The binder, an antibody Fv, covered a highly charged surface of a bacterial tunicamycin resistance protein, made up of loops and the helices and strands around them.

Target sequence: MIVMINGSFGVGKTTVAKLLRDALTGSAIYDPEWAGMVMMRLPQWVNLKGSGTGDFQDIDLWRKSAVAGVRLFRLFASGPVIVPMTFSRRAYFDEIVIGLRCLDPELRVFCLKASLPTVKKRLVARGTRSEGPGAEWIARRIVECAEAHRDTHFGEPVETEDRTAREVAQDITTRLQRD

Starting design: VH: DVQLQESGPSLVKPSQTLSLTCSVTGDSVTSLSWSWIRKFPGNRLEYMGYVYYEGDIYYNPSLKSRISITRDTSKNQYYLDLNSVTTEDTATYYCANTSEGYWGQGTLVTVSA VL: DIVLTQSPATLSVTPGNSVSLSCRASQSVYHYLHWYQQKSHESPRLLIKYVNTLESGIPSRFRGRGRGTRFRLSINSVETEDFGMYFCQQSQGDLRTFGGGTKLEIK

All structures and binding outcomes described here were predicted by computer, not measured. Numbering ran sequentially along each chain rather than by an antibody scheme, and each design was built from, and compared with, the best design so far.

Heavy-chain p.Tyr53Gln gave a large predicted improvement in binding. In CDR-H2, the tyrosine had hydrogen-bonded to the backbone of target Ser88 and rested against target Ala148, whereas glutamine only grazed target Glu147 and Ala148. These sparser contacts did not explain the gain, though the bulky ring may have fitted poorly. The swap was carried forward.

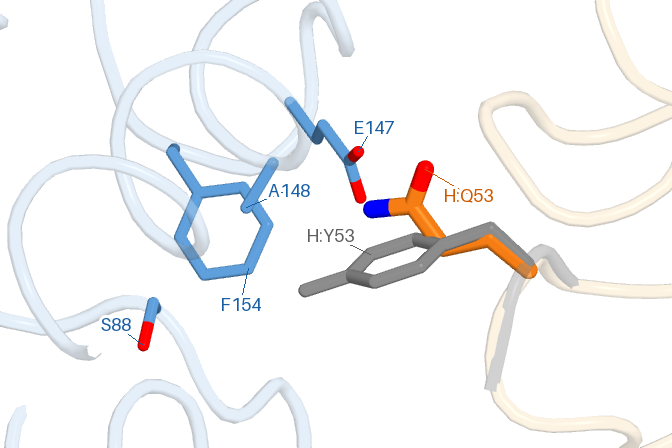
Heavy-chain p.Tyr53Gln with target Ser88, Glu147, Ala148 and Phe154, showing the old side chain in gray, the new one in orange and target residues in blue. Dashes in these pictures mark polar contacts in a single prediction; the discussion ignores those that don't recur across predictions.

Heavy-chain p.Asp27Tyr + heavy-chain p.Ser31Gly + light-chain p.Arg96Ala was flagged for a large loss of predicted affinity. The CDR-H1 aspartate had formed a salt bridge with target Arg150, and the serine had brushed target Glu147 and Arg150. The CDR-L3 arginine had paired with target Asp151, despite lying near target Arg90. The variant could not be placed reliably and was dropped. Removing both salt bridges was a plausible cause, but no swap was isolated.

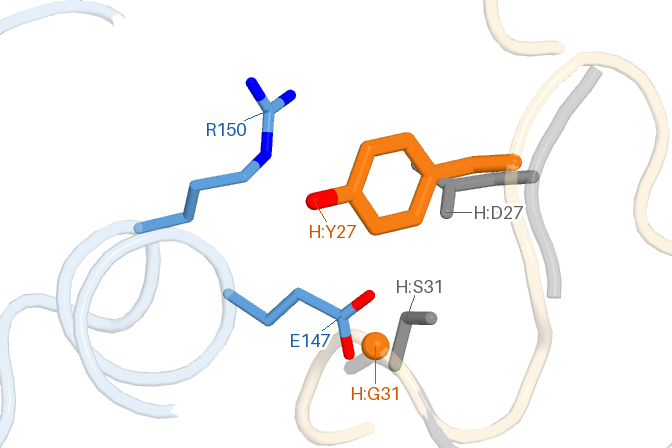
Heavy-chain p.Asp27Tyr + p.Ser31Gly with target Glu147 and Arg150.

With heavy-chain p.Tyr58Glu, the binder was expected to bind far more loosely. This CDR-H2 tyrosine had lain against target Arg90. Although glutamate can pair with arginine, no dependable binding arrangement emerged, suggesting that charge could not replace the tyrosine, which was kept.

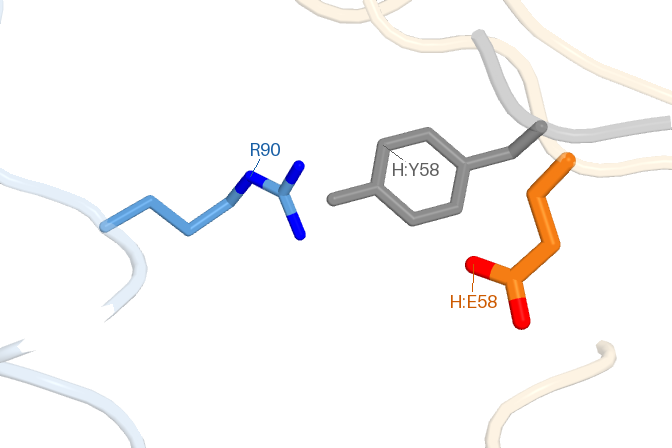
Heavy-chain p.Tyr58Glu with target Arg90.

The computed consequence of light-chain p.Lys49Ile was roughly preserved binding. The framework lysine had made marginal contact with target Thr152, while isoleucine settled against target Pro157. This nonpolar contact brought no evident benefit, and the swap was set aside.

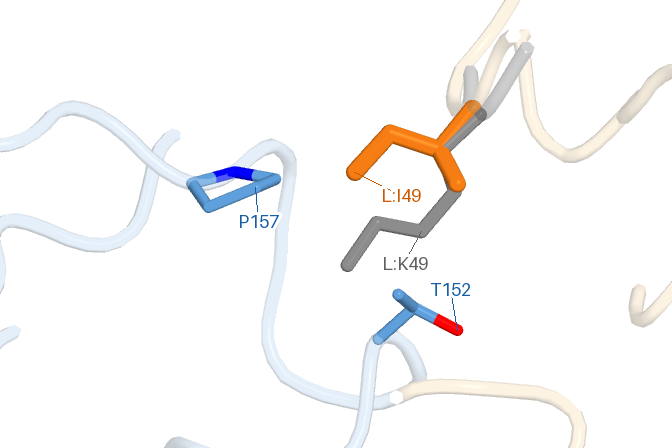
Light-chain p.Lys49Ile with target Thr152 and Pro157.

Introducing heavy-chain p.Tyr58Phe sharply lowered predicted affinity. Phenylalanine retained the ring that had met target Arg90, yet the binder's position became uncertain. Together with the glutamate result, this suggested that the whole phenol group mattered, although the contacts revealed no role for its hydroxyl. Tyrosine again stayed.

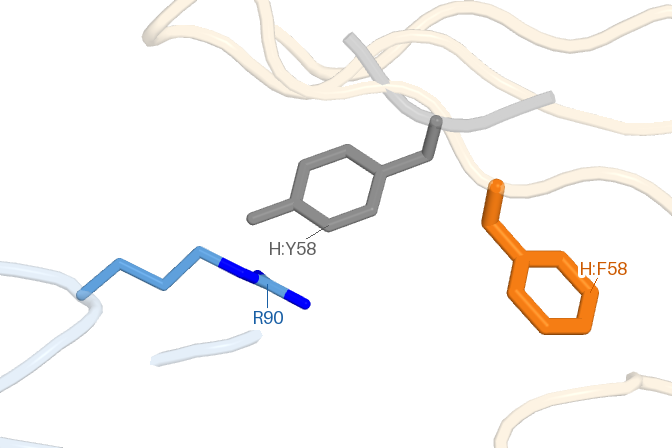
Heavy-chain p.Tyr58Phe with target Arg90.

When light-chain p.His31Arg was applied, modelled binding strengthened. The CDR-L1 histidine had leaned on target Arg108. Arginine kept that contact and added salt bridges to target Glu156 and Asp179, which probably outweighed the nearby like charge. Elsewhere, light-chain Tyr32 gained a hydrogen bond to the backbone of target His153 and light-chain Ser91 one to target Thr152, while light-chain Asn52 lost its packing against target Arg178. This became the best design so far.

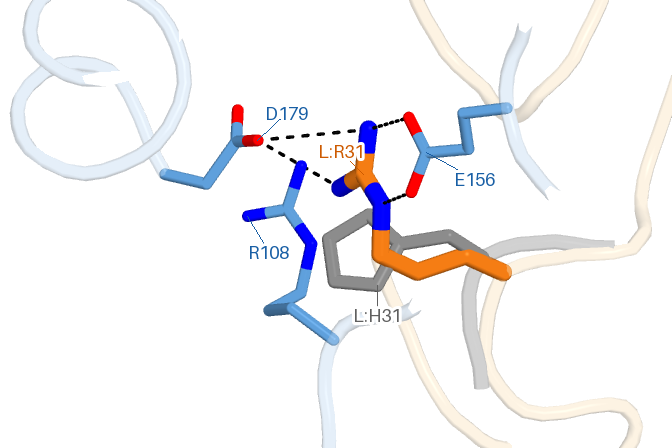
Light-chain p.His31Arg with target Arg108, Glu156 and Asp179.

Light-chain p.Gln92Glu was predicted to make little difference. In CDR-L3, a hydrogen bond to target Arg101 became a salt bridge, whose benefit may have been offset by the cost of stripping water from the new charge. The design was not adopted.

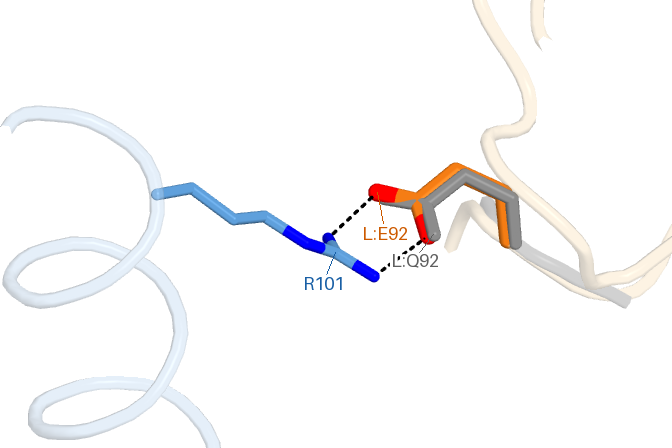
Light-chain p.Gln92Glu with target Arg101.

Heavy-chain p.Leu32Gly + light-chain p.Tyr32Arg + light-chain p.Gln92Glu was flagged for a gain in predicted affinity. In CDR-H1, leucine's packing against target Arg150 gave way to a backbone-to-backbone hydrogen bond between glycine and target Glu147. The CDR-L1 arginine kept the bond to the backbone of target His153 but lay near target Arg101, with which the new glutamate formed a salt bridge. Heavy-chain Thr30, Gln53 and Ser99 gained hydrogen bonds to target Glu147, the Ser88 backbone and Asp151, respectively. Some packing was lost, including that of heavy-chain Tyr58 against target Arg90. Glycine may have let its loop approach more closely, and glutamate may have balanced the neighboring arginines, but no single swap could be credited. All three were carried forward.

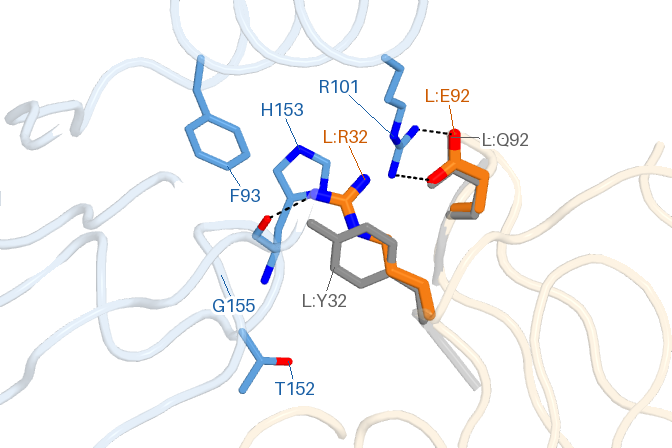
Light-chain p.Tyr32Arg + p.Gln92Glu with target Phe93, Arg101, Thr152, His153 and Gly155.

With light-chain p.Asn52Ser, the binder was expected to bind much as before. The CDR-L2 asparagine had hydrogen-bonded to target Arg178 and Asp179, and the shorter serine reached only the former, so the second bond appeared dispensable. Asparagine was retained.

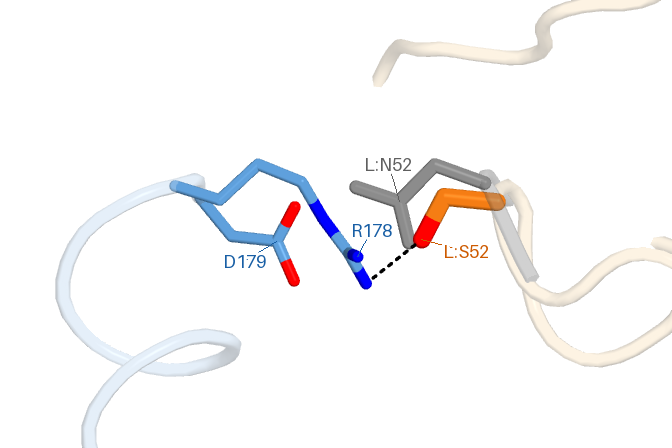
Light-chain p.Asn52Ser with target Arg178 and Asp179.

The computed consequence of heavy-chain p.Ser99Leu + heavy-chain p.Tyr102Val + light-chain p.Arg32Leu was greatly weakened binding. In CDR-H3, the serine had nestled against target Asp151 and Thr152, hydrogen-bonding to both, and the tyrosine had skimmed target Arg150. The arginine had bonded to the backbone of target His153. No reliable complex emerged, perhaps because aliphatic side chains suited this polar loop poorly, though their effects could not be separated. The design was discarded.

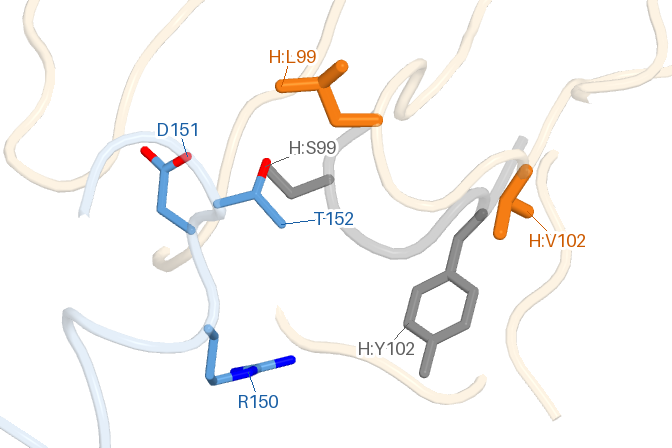
Heavy-chain p.Ser99Leu + p.Tyr102Val with target Arg150, Asp151 and Thr152.

Introducing light-chain p.Glu92Val greatly lowered predicted affinity. Valine could not reproduce the salt bridge to target Arg101, and the binding arrangement became uncertain. Since glutamine and glutamate had earlier performed alike, the position seemed to need a polar partner for that arginine, not necessarily a charged one. Glutamate stayed.

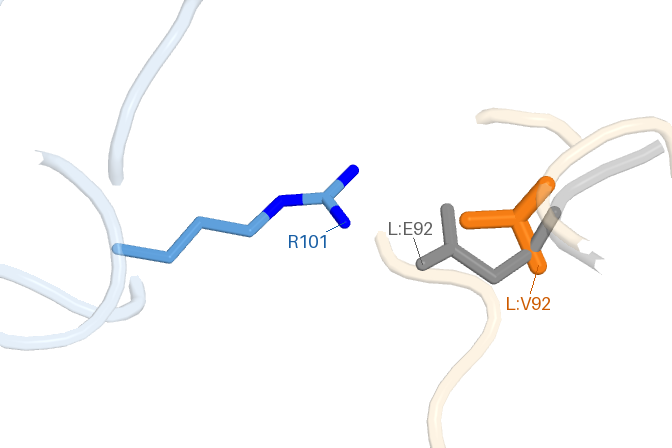
Light-chain p.Glu92Val, superimposed on the earlier design's pose, with target Arg101.

When light-chain p.Tyr30Thr was applied, modelled binding weakened. Both CDR-L1 residues touched target Arg101, but threonine presumably offered less surface than the ring. Heavy-chain Tyr52 and Gln53 gained packing, whereas heavy-chain Thr30 and Ser99 lost hydrogen bonds to target Glu147 and Asp151, and heavy-chain Glu100 lost its salt bridge to target Lys113. The swap was rejected.

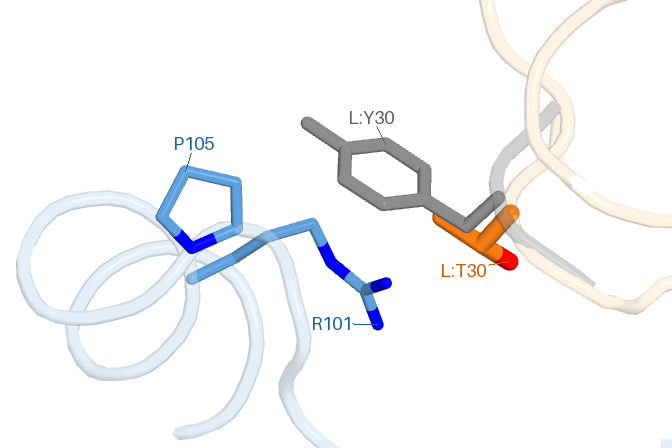
Light-chain p.Tyr30Thr with target Arg101 and Pro105.

Heavy-chain p.Tyr50His was a predicted wash. The CDR-H2 tyrosine had hydrogen-bonded to and pressed against target Arg90, whereas histidine made no lasting target contact. Heavy-chain Gln53 traded its bond to target Ser88 for packing against target Glu147 and Ala148, and light-chain Thr53 gained a hydrogen bond to target Arg178. These shifts may have compensated. Tyrosine was kept.

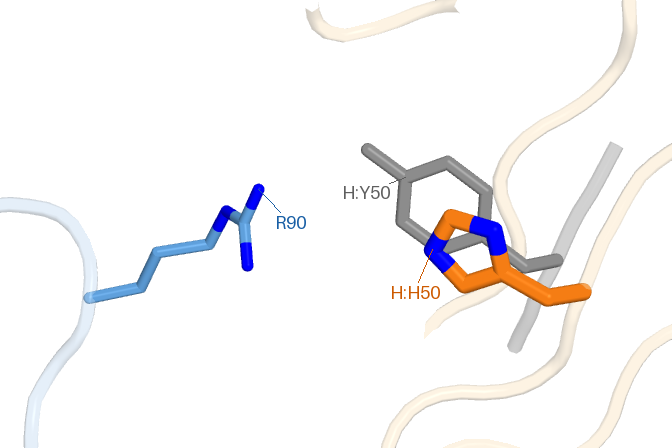
Heavy-chain p.Tyr50His with target Arg90.

Heavy-chain p.Ser31Arg registered as about neutral for predicted affinity. Serine had lightly touched target Ala146, Glu147 and Arg150. Arginine packed against the latter two, but repulsion from target Arg150 may have cancelled the benefit. Serine remained.

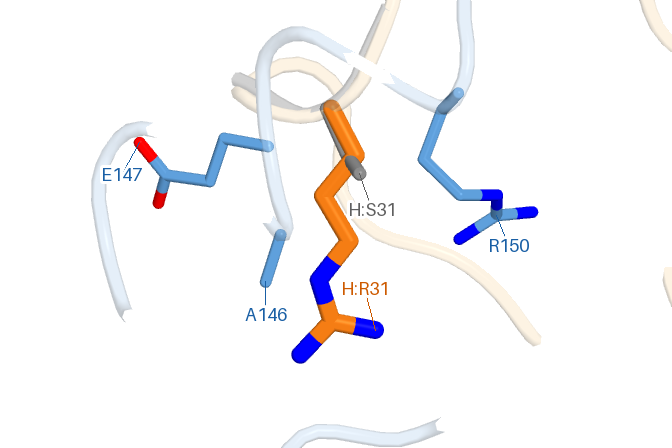
Heavy-chain p.Ser31Arg with target Ala146, Glu147 and Arg150.

The best design overall combined heavy-chain p.Leu32Gly + p.Tyr53Gln with light-chain p.His31Arg + p.Tyr32Arg + p.Gln92Glu. Its interface was modelled with confidence, and its predicted binding was far better than that of the starting design.

Final design: VH: DVQLQESGPSLVKPSQTLSLTCSVTGDSVTSGSWSWIRKFPGNRLEYMGYVYQEGDIYYNPSLKSRISITRDTSKNQYYLDLNSVTTEDTATYYCANTSEGYWGQGTLVTVSA VL: DIVLTQSPATLSVTPGNSVSLSCRASQSVYRRLHWYQQKSHESPRLLIKYVNTLESGIPSRFRGRGRGTRFRLSINSVETEDFGMYFCQQSEGDLRTFGGGTKLEIK

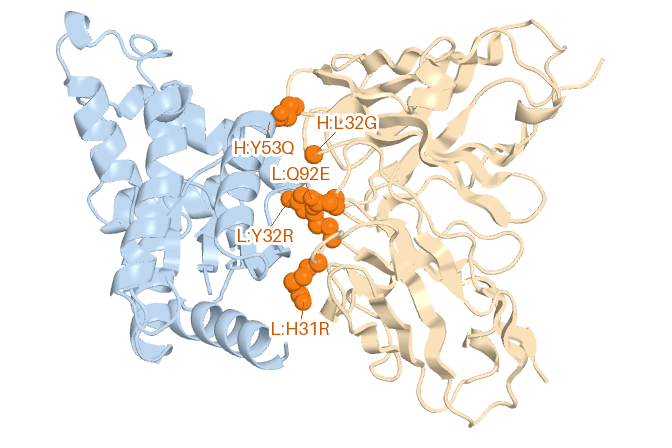
The whole final complex, with the target in pale blue, the binder in pale orange and side chains that differ from the start as orange spheres.

Taken together, the predictions favored a polar binder that matched the target's local charges. Heavy-chain Asp27 and Glu100 paired with target Arg150, while heavy-chain Ser33 and Ser99 and light-chain Arg96 held target Asp151, and light-chain Tyr50 covered the stretch just beyond. None of these was varied alone. Target Arg101 was best served by an aromatic ring at light-chain position 30 and glutamate or glutamine at light-chain position 92, and target Glu156 and Asp179 by arginine at light-chain position 31. The predictions also favored glutamine over tyrosine at heavy-chain position 53, tyrosine at heavy-chain position 58 when it was tested, and heavy-chain Gly32 with light-chain Arg32 and Glu92 as a set. They argued against putting hydrophobic side chains in place of the polar partners of target Arg101 and target Arg150 to His153, and offered little reward for extra packing at light-chain position 49 or heavy-chain position 31.